# Redesigning a nanobody against a Frankiaceae DUF4258 domain-containing protein, round by round

The target is a DUF4258 domain-containing protein from Frankiaceae, and the binder is a nanobody.

Target sequence: MHGGDGHYRPVSRPYVQRFSYRYTEHVFDKLQIIDIALGEFERLLGSGQVIEEAPGGLFVAKELVLVVEWLRPLHVVVAVDESRRQETLVTVYEPYPTEWSDGFRRRR

Starting nanobody: EVQLQASGGGLVQAGGSLRLSCAASRSLFDFERSGWYRQAPGKQRELVASITVMGNERYPDSVKGRFAISRDNAENTVYLQMNSLKPEDTAVYYCNTKDLSGGDFWGQGTQVTVSS

The two are predicted to dock like this:
């Protein structure tokens, strides 16, 4: 173990919400910029695809979730805390095409 | 507009350690990638370390195992811990971010000089 969660893996699996969401102020700001209602966002996130994961060595793992059913593709970073039984929505953004390939699934 | 303020450079003996800081004017979660580059006189700027929004780190072989990138999201600051420094690490070090809309932003350089 090298003292961090520097390991990530490209994956391909359905996103599944396991615990209640916790929103940060940052994510609310991003949702306003993207102009998506919270209820619609949660519905669309529920149909997302996990494209990267960084398994935690302790209680928190991170998932990068691709959402394609919005007007534009979205990436959502989710931190899953099993010990607190919560999922924190860390950030949401429209992925930048020059940094992503394969329909925004693979880093270039 | 993103402002990046790099600091922490200086003169250090070979084998020593140094920690660079890069304070951003916005949340680090606005950036797909943050990193450090360096440029020695007469050489091209080269990547030293990068970290993605997911926390994935990348290093060239020349510094792997000696340098470590990290971030403090509450303080919007990216760090570079440099250990086992060599005279070949002497360069101006620049922090860089690539935001989620394609913008590429650079801080002022900070000089690192490693004496033999």
């Amino acid at each position: 173990m090298h003292g961090g969660d520097g390991h990530y893996r490209p994956v391909s699996r359905p996103y599944v919400q396991r615990f209640s969401y916790r929103y940060t102020e940052h994510v609310f700001d991003k949702l306003q910029i993207i102009d998506i209602a919270l209820g619609e966002f949660e519905r669309l996130l529920g149909s997302g695809q996990v494209i990267e994961e960084a398994p935690g060595g302790l209680f928190v793992a991170k998932e990068l979730v691709l959402v394609v059913e919005w007007l534009r593709p979205l990436h959502v970073v989710v931190a899953v805390d099993e010990s607190r039984r919560q999922e924190t929505l860390v950030t949401v953004y429209e992925p930048y095409p020059t940094e992503w390939s394969d329909g925004f699934r693979r880093r270039r | 507009e993103v402002q990046l303020q790099a600091s922490g450079g200086g003169l250090v003996q070979a084998g020593g350690s140094l920690r660079l800081s890069c304070a951003a004017s916005r949340s680090l979660f606005d950036f797909e990638r943050s990193g450090w580059y360096r440029q020695a006189p007469g050489k091209q700027r080269e990547l030293v370390a990068s970290i993605t929004v997911m926390g994935n780190e990348r290093y060239p072989d020349s510094v792997k195992g000696r340098f470590a990138i990290s971030r403090d999201n509450a303080e919007n600051t990216v760090y570079l811990q440099m250990n086992s420094l060599k005279p070949e690490d002497t360069a101006v070090y620049y922090c860089n971010t690539k935001d989620l809309s394609g913008g590429d932003f650079w801080g002022q350089g900070t000089q690192v000089t490693v004496s033999s």

Every structure and every verdict on binding here is computed; none has been measured. Residues are numbered sequentially along each chain, not by an antibody scheme.

1. What happens when CDR1 and CDR2 change together, through D30W/M54R/E57T? In the starting design, our first baseline, D30 forms a salt bridge with the target's K30, M54 lies against a broad patch (E52, E53, K62, E63, L64 and V77), and E57 touches G6. The trio is strongly disfavored by the calculation, so the baseline stays. The model gives no dependable pose, so the new contacts can't be read. One likely factor is that tryptophan has no charge to offer the target's K30, though the three substitutions can't be separated.

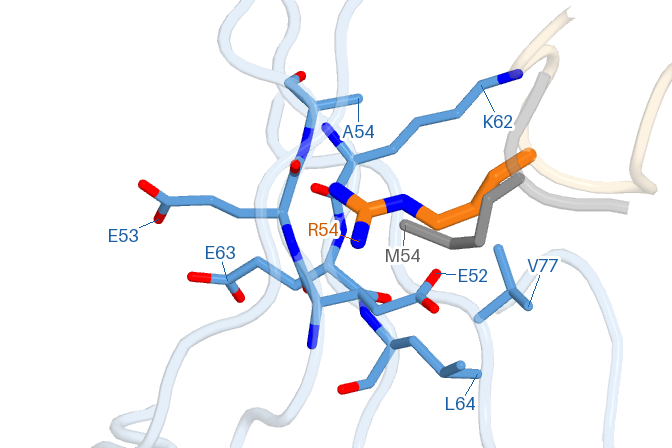
M54R, with the old methionine in gray, the new arginine in orange and target residues E52, E53, A54, K62, E63, L64 and V77 in blue, laid onto the earlier design's pose. Throughout, dashed lines are the polar contacts of just the one model drawn; the text counts only contacts that most of the models share.

2. Can CDR1 manage with a small polar residue at position 29, by F29S? F29 sits against the target's H26 and V90, and its backbone hydrogen-bonds to T91. Predicted affinity falls, and the starting design remains the baseline. No reliable pose emerges, but serine is probably too small and polar to replace phenylalanine's greasy contact with V90.

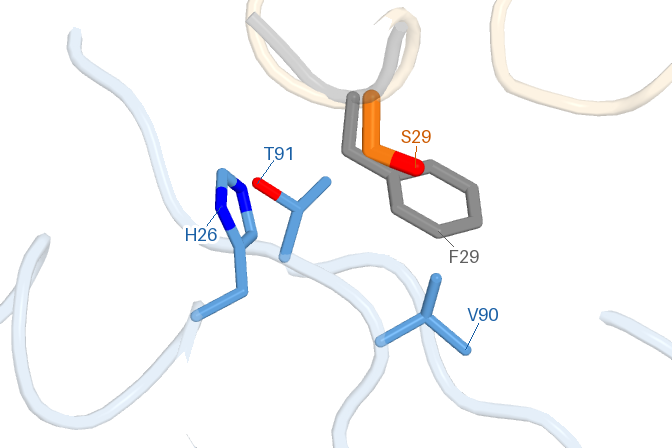
F29S beside target residues H26, V90 and T91, laid onto the earlier design's pose.

3. Would a large aromatic side chain at the edge of CDR1 find something to hold, as in S27Y? S27 only grazes the target's H26. The substitution is predicted to bind worse, so the baseline is unchanged. The pose is again uncertain and the contacts don't explain the loss; tyrosine's bulk may simply fit poorly here.

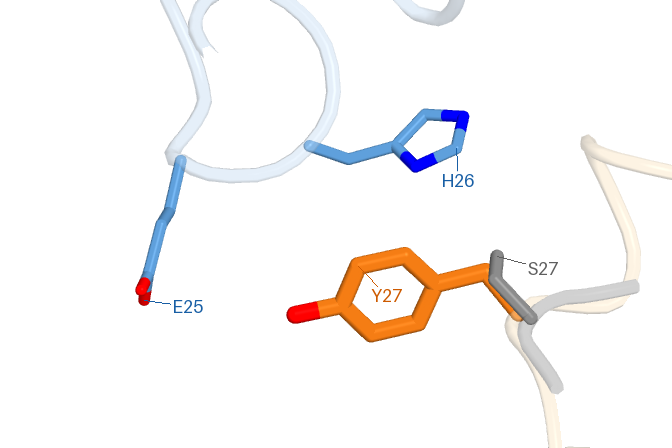
S27Y near target residues E25 and H26.

4. How does the interface respond to E32L/N56S/L100W, one substitution in each CDR? E32 in CDR1 pairs with the target's R107 but lies close to the like-charged E99. N56 in CDR2 touches Y8 and hydrogen-bonds to its backbone, while L100 in CDR3 rests on Y93. The calculation returns a large predicted loss, and the starting design is kept. Without a trustworthy pose the blame can't be divided, but leucine certainly can't keep E32's charge pairing with R107.

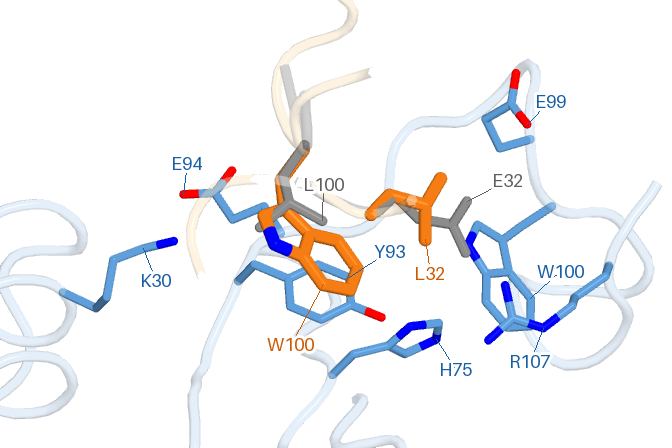
L100W and E32L with target residues K30, H75, Y93, E94, E99, W100 and R107, laid onto the earlier design's pose.

5. What if L100 becomes small and polar instead, by L100T alone? The leucine's one listed contact is with the target's Y93. This time predicted affinity is much higher, and L100T becomes the new baseline. T100 still touches Y93, so the contacts alone don't account for so large a change. Perhaps this spot, beside a tyrosine that has its own polar hydroxyl, has little need of a greasy side chain.

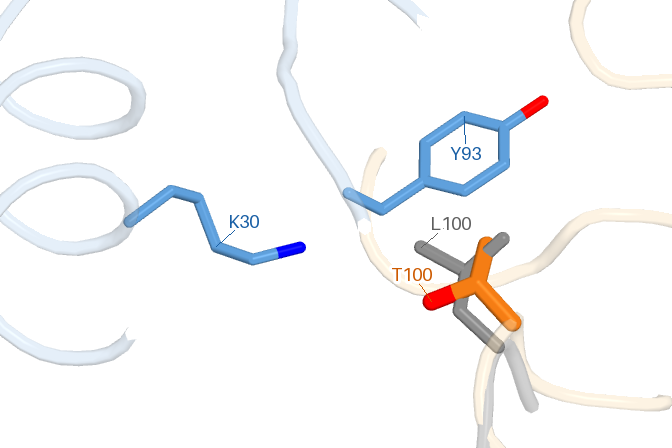
L100T with target residues K30 and Y93.

6. Can positions 29 and 100 both change again, with F29L/T100H? F29 still covers the target's H26 and V90 and hydrogen-bonds through its backbone to T91; T100 touches Y93. The pair is favored by the calculation and carried forward as the baseline. L29 keeps H26 and V90 but no longer shows the T91 bond, and H100 stays on Y93. Leucine is still greasy enough for V90, and histidine offers Y93 a ring that is also polar, but the gain belongs to the pair.

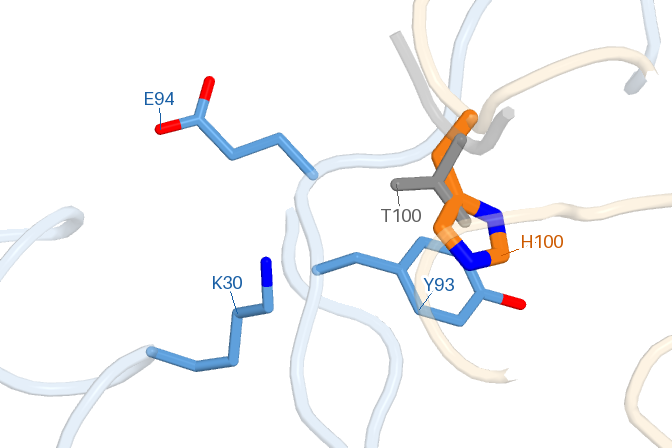
T100H with target residues K30, Y93 and E94.

7. Is M54 replaceable by another greasy residue of similar size, through M54L? In CDR2, this methionine reaches E52, E53, K62, E63, L64 and V77 on the target. The swap is predicted to bind worse, and the baseline holds. Yet L54 touches all the same residues and adds A54, so the contact list doesn't explain the drop. Methionine's longer, more flexible chain may suit this mixed patch better.

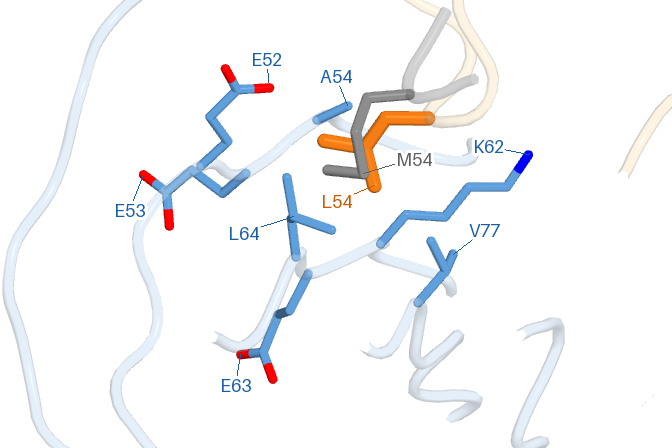
M54L over target residues E52, E53, A54, K62, E63, L64 and V77.

8. Do two larger aromatic rings help, with L29Y/H100F? L29 lies on the target's H26 and V90, and H100 on Y93. Predicted affinity drops sharply, so the pair is set aside. Both new residues touch the same partners as before, and M54 even gains Y8. The contacts therefore don't show the cause; the extra bulk at 29 or the lost polarity at 100 could each contribute.

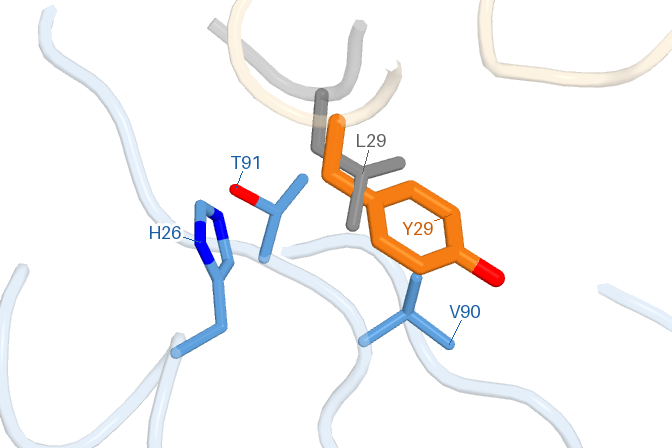
L29Y with target residues H26, V90 and T91.

9. What does reversing the charge at position 30 do, by D30R alone? D30 holds a salt bridge with the target's K30. The result is a large predicted loss, leaving the baseline as it was. R30 turns up against H26 instead, and M54 loses its contact with E53. The probable reason is simple: arginine and lysine are both positive, so an attraction has become a repulsion.

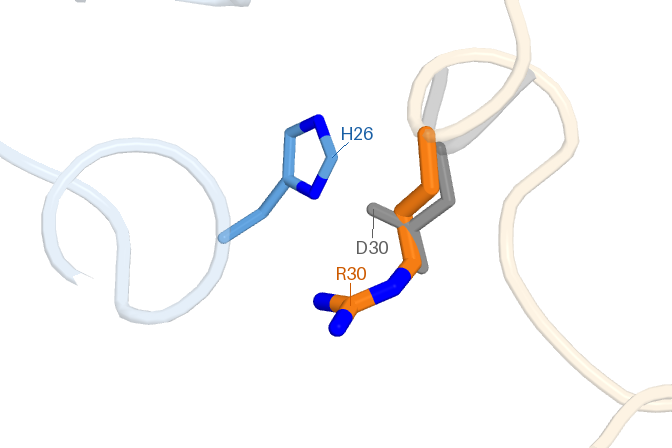
D30R with target residue H26, the old binder laid onto the new pose.

10. Can CDR3 gain by reaching further, in N56S/H100W/S101N? N56 touches the target's Y8, H100 touches Y93 and S101 touches Y96. The trio is predicted to bind far worse, and the baseline stands. Oddly, the new contacts look rich: W100 meets Y8, V77, T91 and Y93, while N101 touches Y93 and Y96 and hydrogen-bonds to W100 and to the backbones of E94 and Y96. S56, however, has no steady contact, and the whole pose has shifted. Fitting the large tryptophan may cost more than those contacts return.

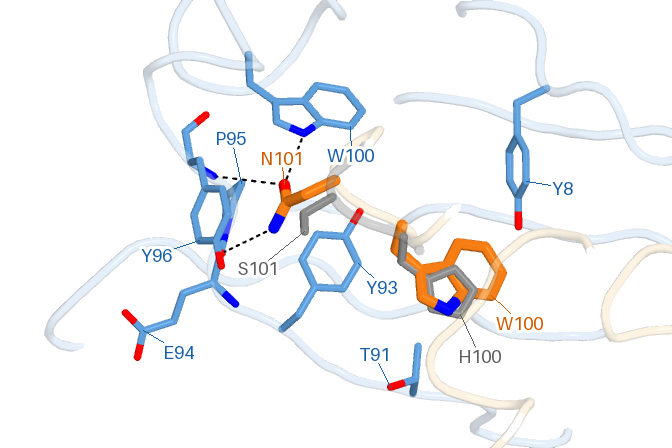
H100W and S101N with target residues Y8, T91, Y93, E94, P95, Y96 and W100, the old binder laid onto the new pose.

11. Does a longer polar side chain improve the edge of CDR1, as in S27Q? S27 still does little more than brush the target's H26. Predicted affinity is essentially unchanged, and the baseline is retained. Q27 now touches H26 properly and hydrogen-bonds to it, but this contact seems to add little, perhaps because it replaces bonds with water.

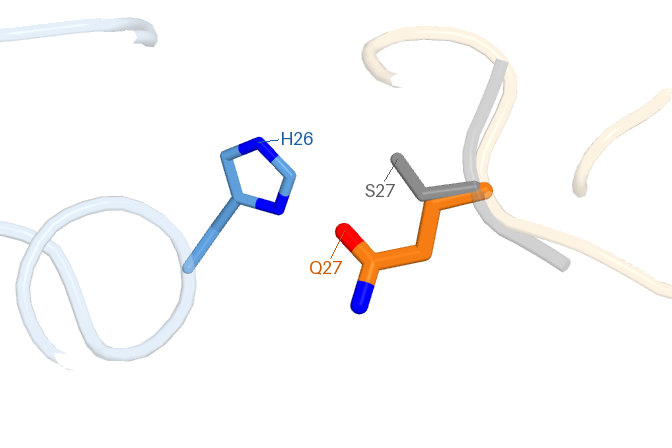
S27Q with target residue H26.

12. What about an acid at the same position, along with two small CDR2 residues, in S27D/T52G/G55A? S27 grazes the target's H26, T52 touches R107 and G55 has no steady contact. The calculation sees no real difference, so nothing is carried forward. D27 hydrogen-bonds to H26 and L29's backbone bonds to T91, but G52 loses R107, N56 loses Y8 and A55 only skims K62. Gains and losses may be cancelling out.

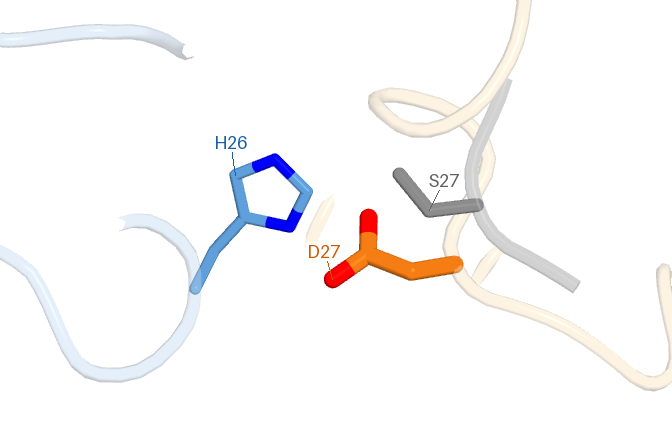
S27D with target residue H26.

13. Can the charge at position 33 go, in R33N/E57I/H100Y? R33 in CDR1 pairs with the target's E99 while sitting near the like-charged R107; E57 has no steady contact, and H100 touches Y93. The set is disfavored by the calculation, and the baseline remains. N33 makes no steady contact, I57 gains a backbone bond to G6, Y100 stays on Y93, and T52 loses R107. Losing the charge that faced E99 is a plausible cause, but not an isolated one.

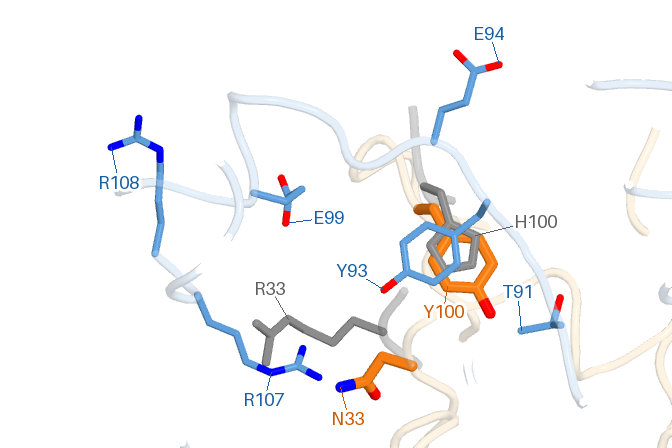
H100Y and R33N with target residues T91, Y93, E94, E99, R107 and R108.

14. Is there room to adjust CDR2 with V53I/N56E/R58N? V53 lightly touches the target's K62, T91 and Y93, N56 sits on Y8, and R58 contacts nothing steadily. Predicted affinity rises, and this trio becomes the new baseline. I53 also skims V77 and R107, E56 keeps Y8, and M54 now reaches Y8 too; N58 remains free of contact. Isoleucine's slightly larger greasy surface may help, though the three can't be told apart.

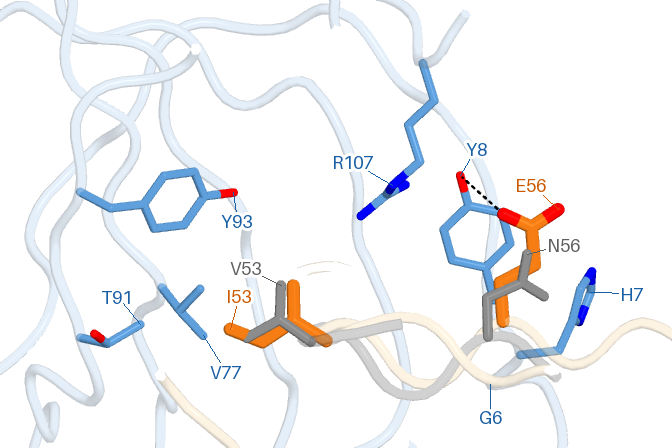
V53I and N56E with target residues G6, H7, Y8, V77, T91, Y93 and R107.

15. Could an aromatic residue stand in for the lysine in CDR3, through K98Y/G102N? K98 makes a salt bridge with the target's E99, which G102 grazes. The pair brings a large predicted loss, and the baseline is kept. Y98 still touches E99, but without a charge to pair with it. R33 takes up that salt bridge and E56 pairs with R107, yet D30 loses K30, and E32 loses both Y93 and R107. The disrupted charge pairing is the likeliest explanation.

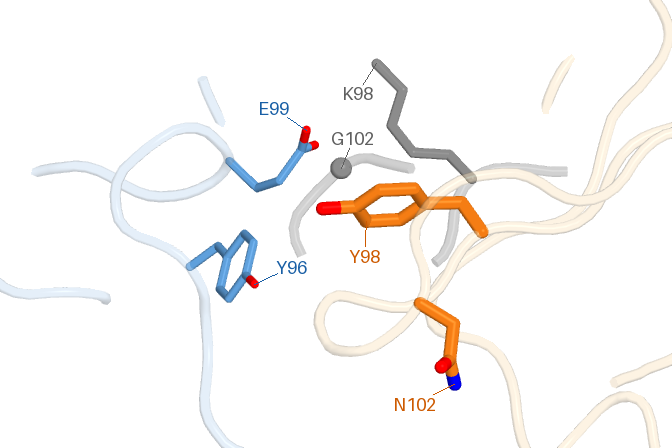
K98Y and G102N with target residues Y96 and E99.

16. Finally, does an aromatic ring suit the CDR2 patch, in M54F/H100Y? M54 covers the target's Y8, E52, E53, K62, E63, L64 and V77, and H100 touches Y93. Predicted affinity is far lower, so the baseline doesn't move. F54 keeps every contact and adds A54 and a backbone bond to K62, and Y100 adds a backbone bond to Y96. Elsewhere, D30 loses its salt bridge with K30 and E32 its hydrogen bond to Y93, which may outweigh those additions.

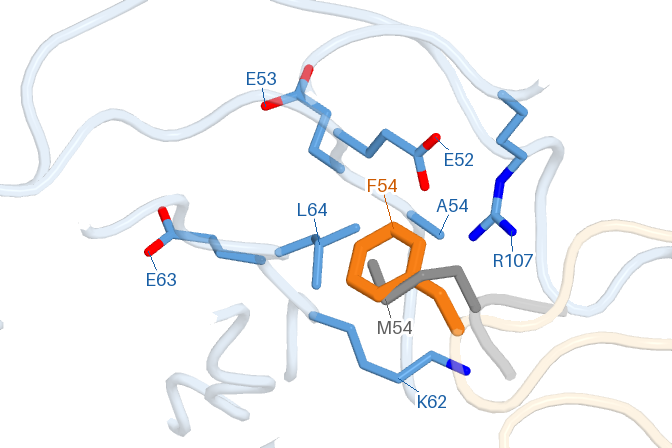
M54F with target residues E52, E53, A54, K62, E63, L64 and R107.

The best design overall is therefore the one from round 14. It carries F29L, V53I, N56E, R58N and L100H relative to the start, and its predicted affinity is much higher.

Final nanobody: EVQLQASGGGLVQAGGSLRLSCAASRSLLDFERSGWYRQAPGKQRELVASITIMGEENYPDSVKGRFAISRDNAENTVYLQMNSLKPEDTAVYYCNTKDHSGGDFWGQGTQVTVSS

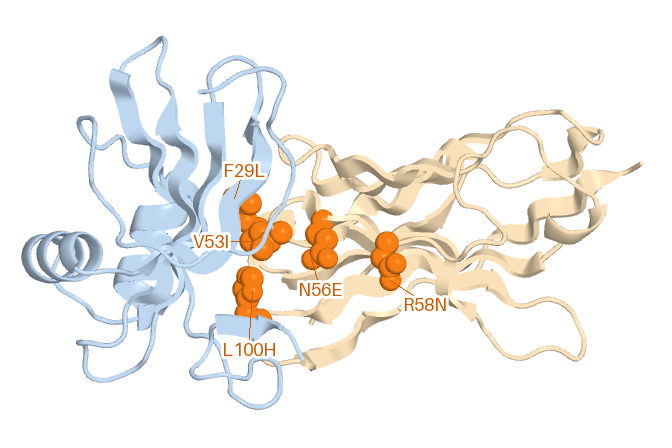
The whole final complex, with the target in pale blue, the binder in pale orange and the side chains that differ from the start as orange spheres.

What does this target want from a binder? Above all, the predictions favor matching its charges. An acid at position 30 suits the target's K30, and D30R on its own shows how costly a reversal is expected to be. E32 facing R107 and K98 facing E99 follow the same logic, though each was replaced only alongside other residues.

Position 29 calls for a greasy side chain against H26 and V90. Serine is predicted to be worse there; leucine came through in a favored pair, and tyrosine in a disfavored one. Position 54 favors methionine over the mixed patch around K62 and L64. Leucine alone is predicted to be worse, while arginine and phenylalanine appeared only in losing combinations.

At position 100, beside Y93, threonine is a clear predicted improvement over leucine, and histidine does well together with F29L. Tryptophan, phenylalanine and tyrosine there all belong to losing sets, so large aromatics look risky, if not proven harmful. At position 56, glutamate sits in a favored set and serine in two disfavored ones, which is only a hint. Position 27 matters less: glutamine changes almost nothing, though tyrosine is predicted to hurt.

The broader lesson is that more contacts don't guarantee a better prediction. Several variants here kept or extended their contacts and still fell behind, so it pays to ask whether a substitution preserves the charge pairs and the fit around it.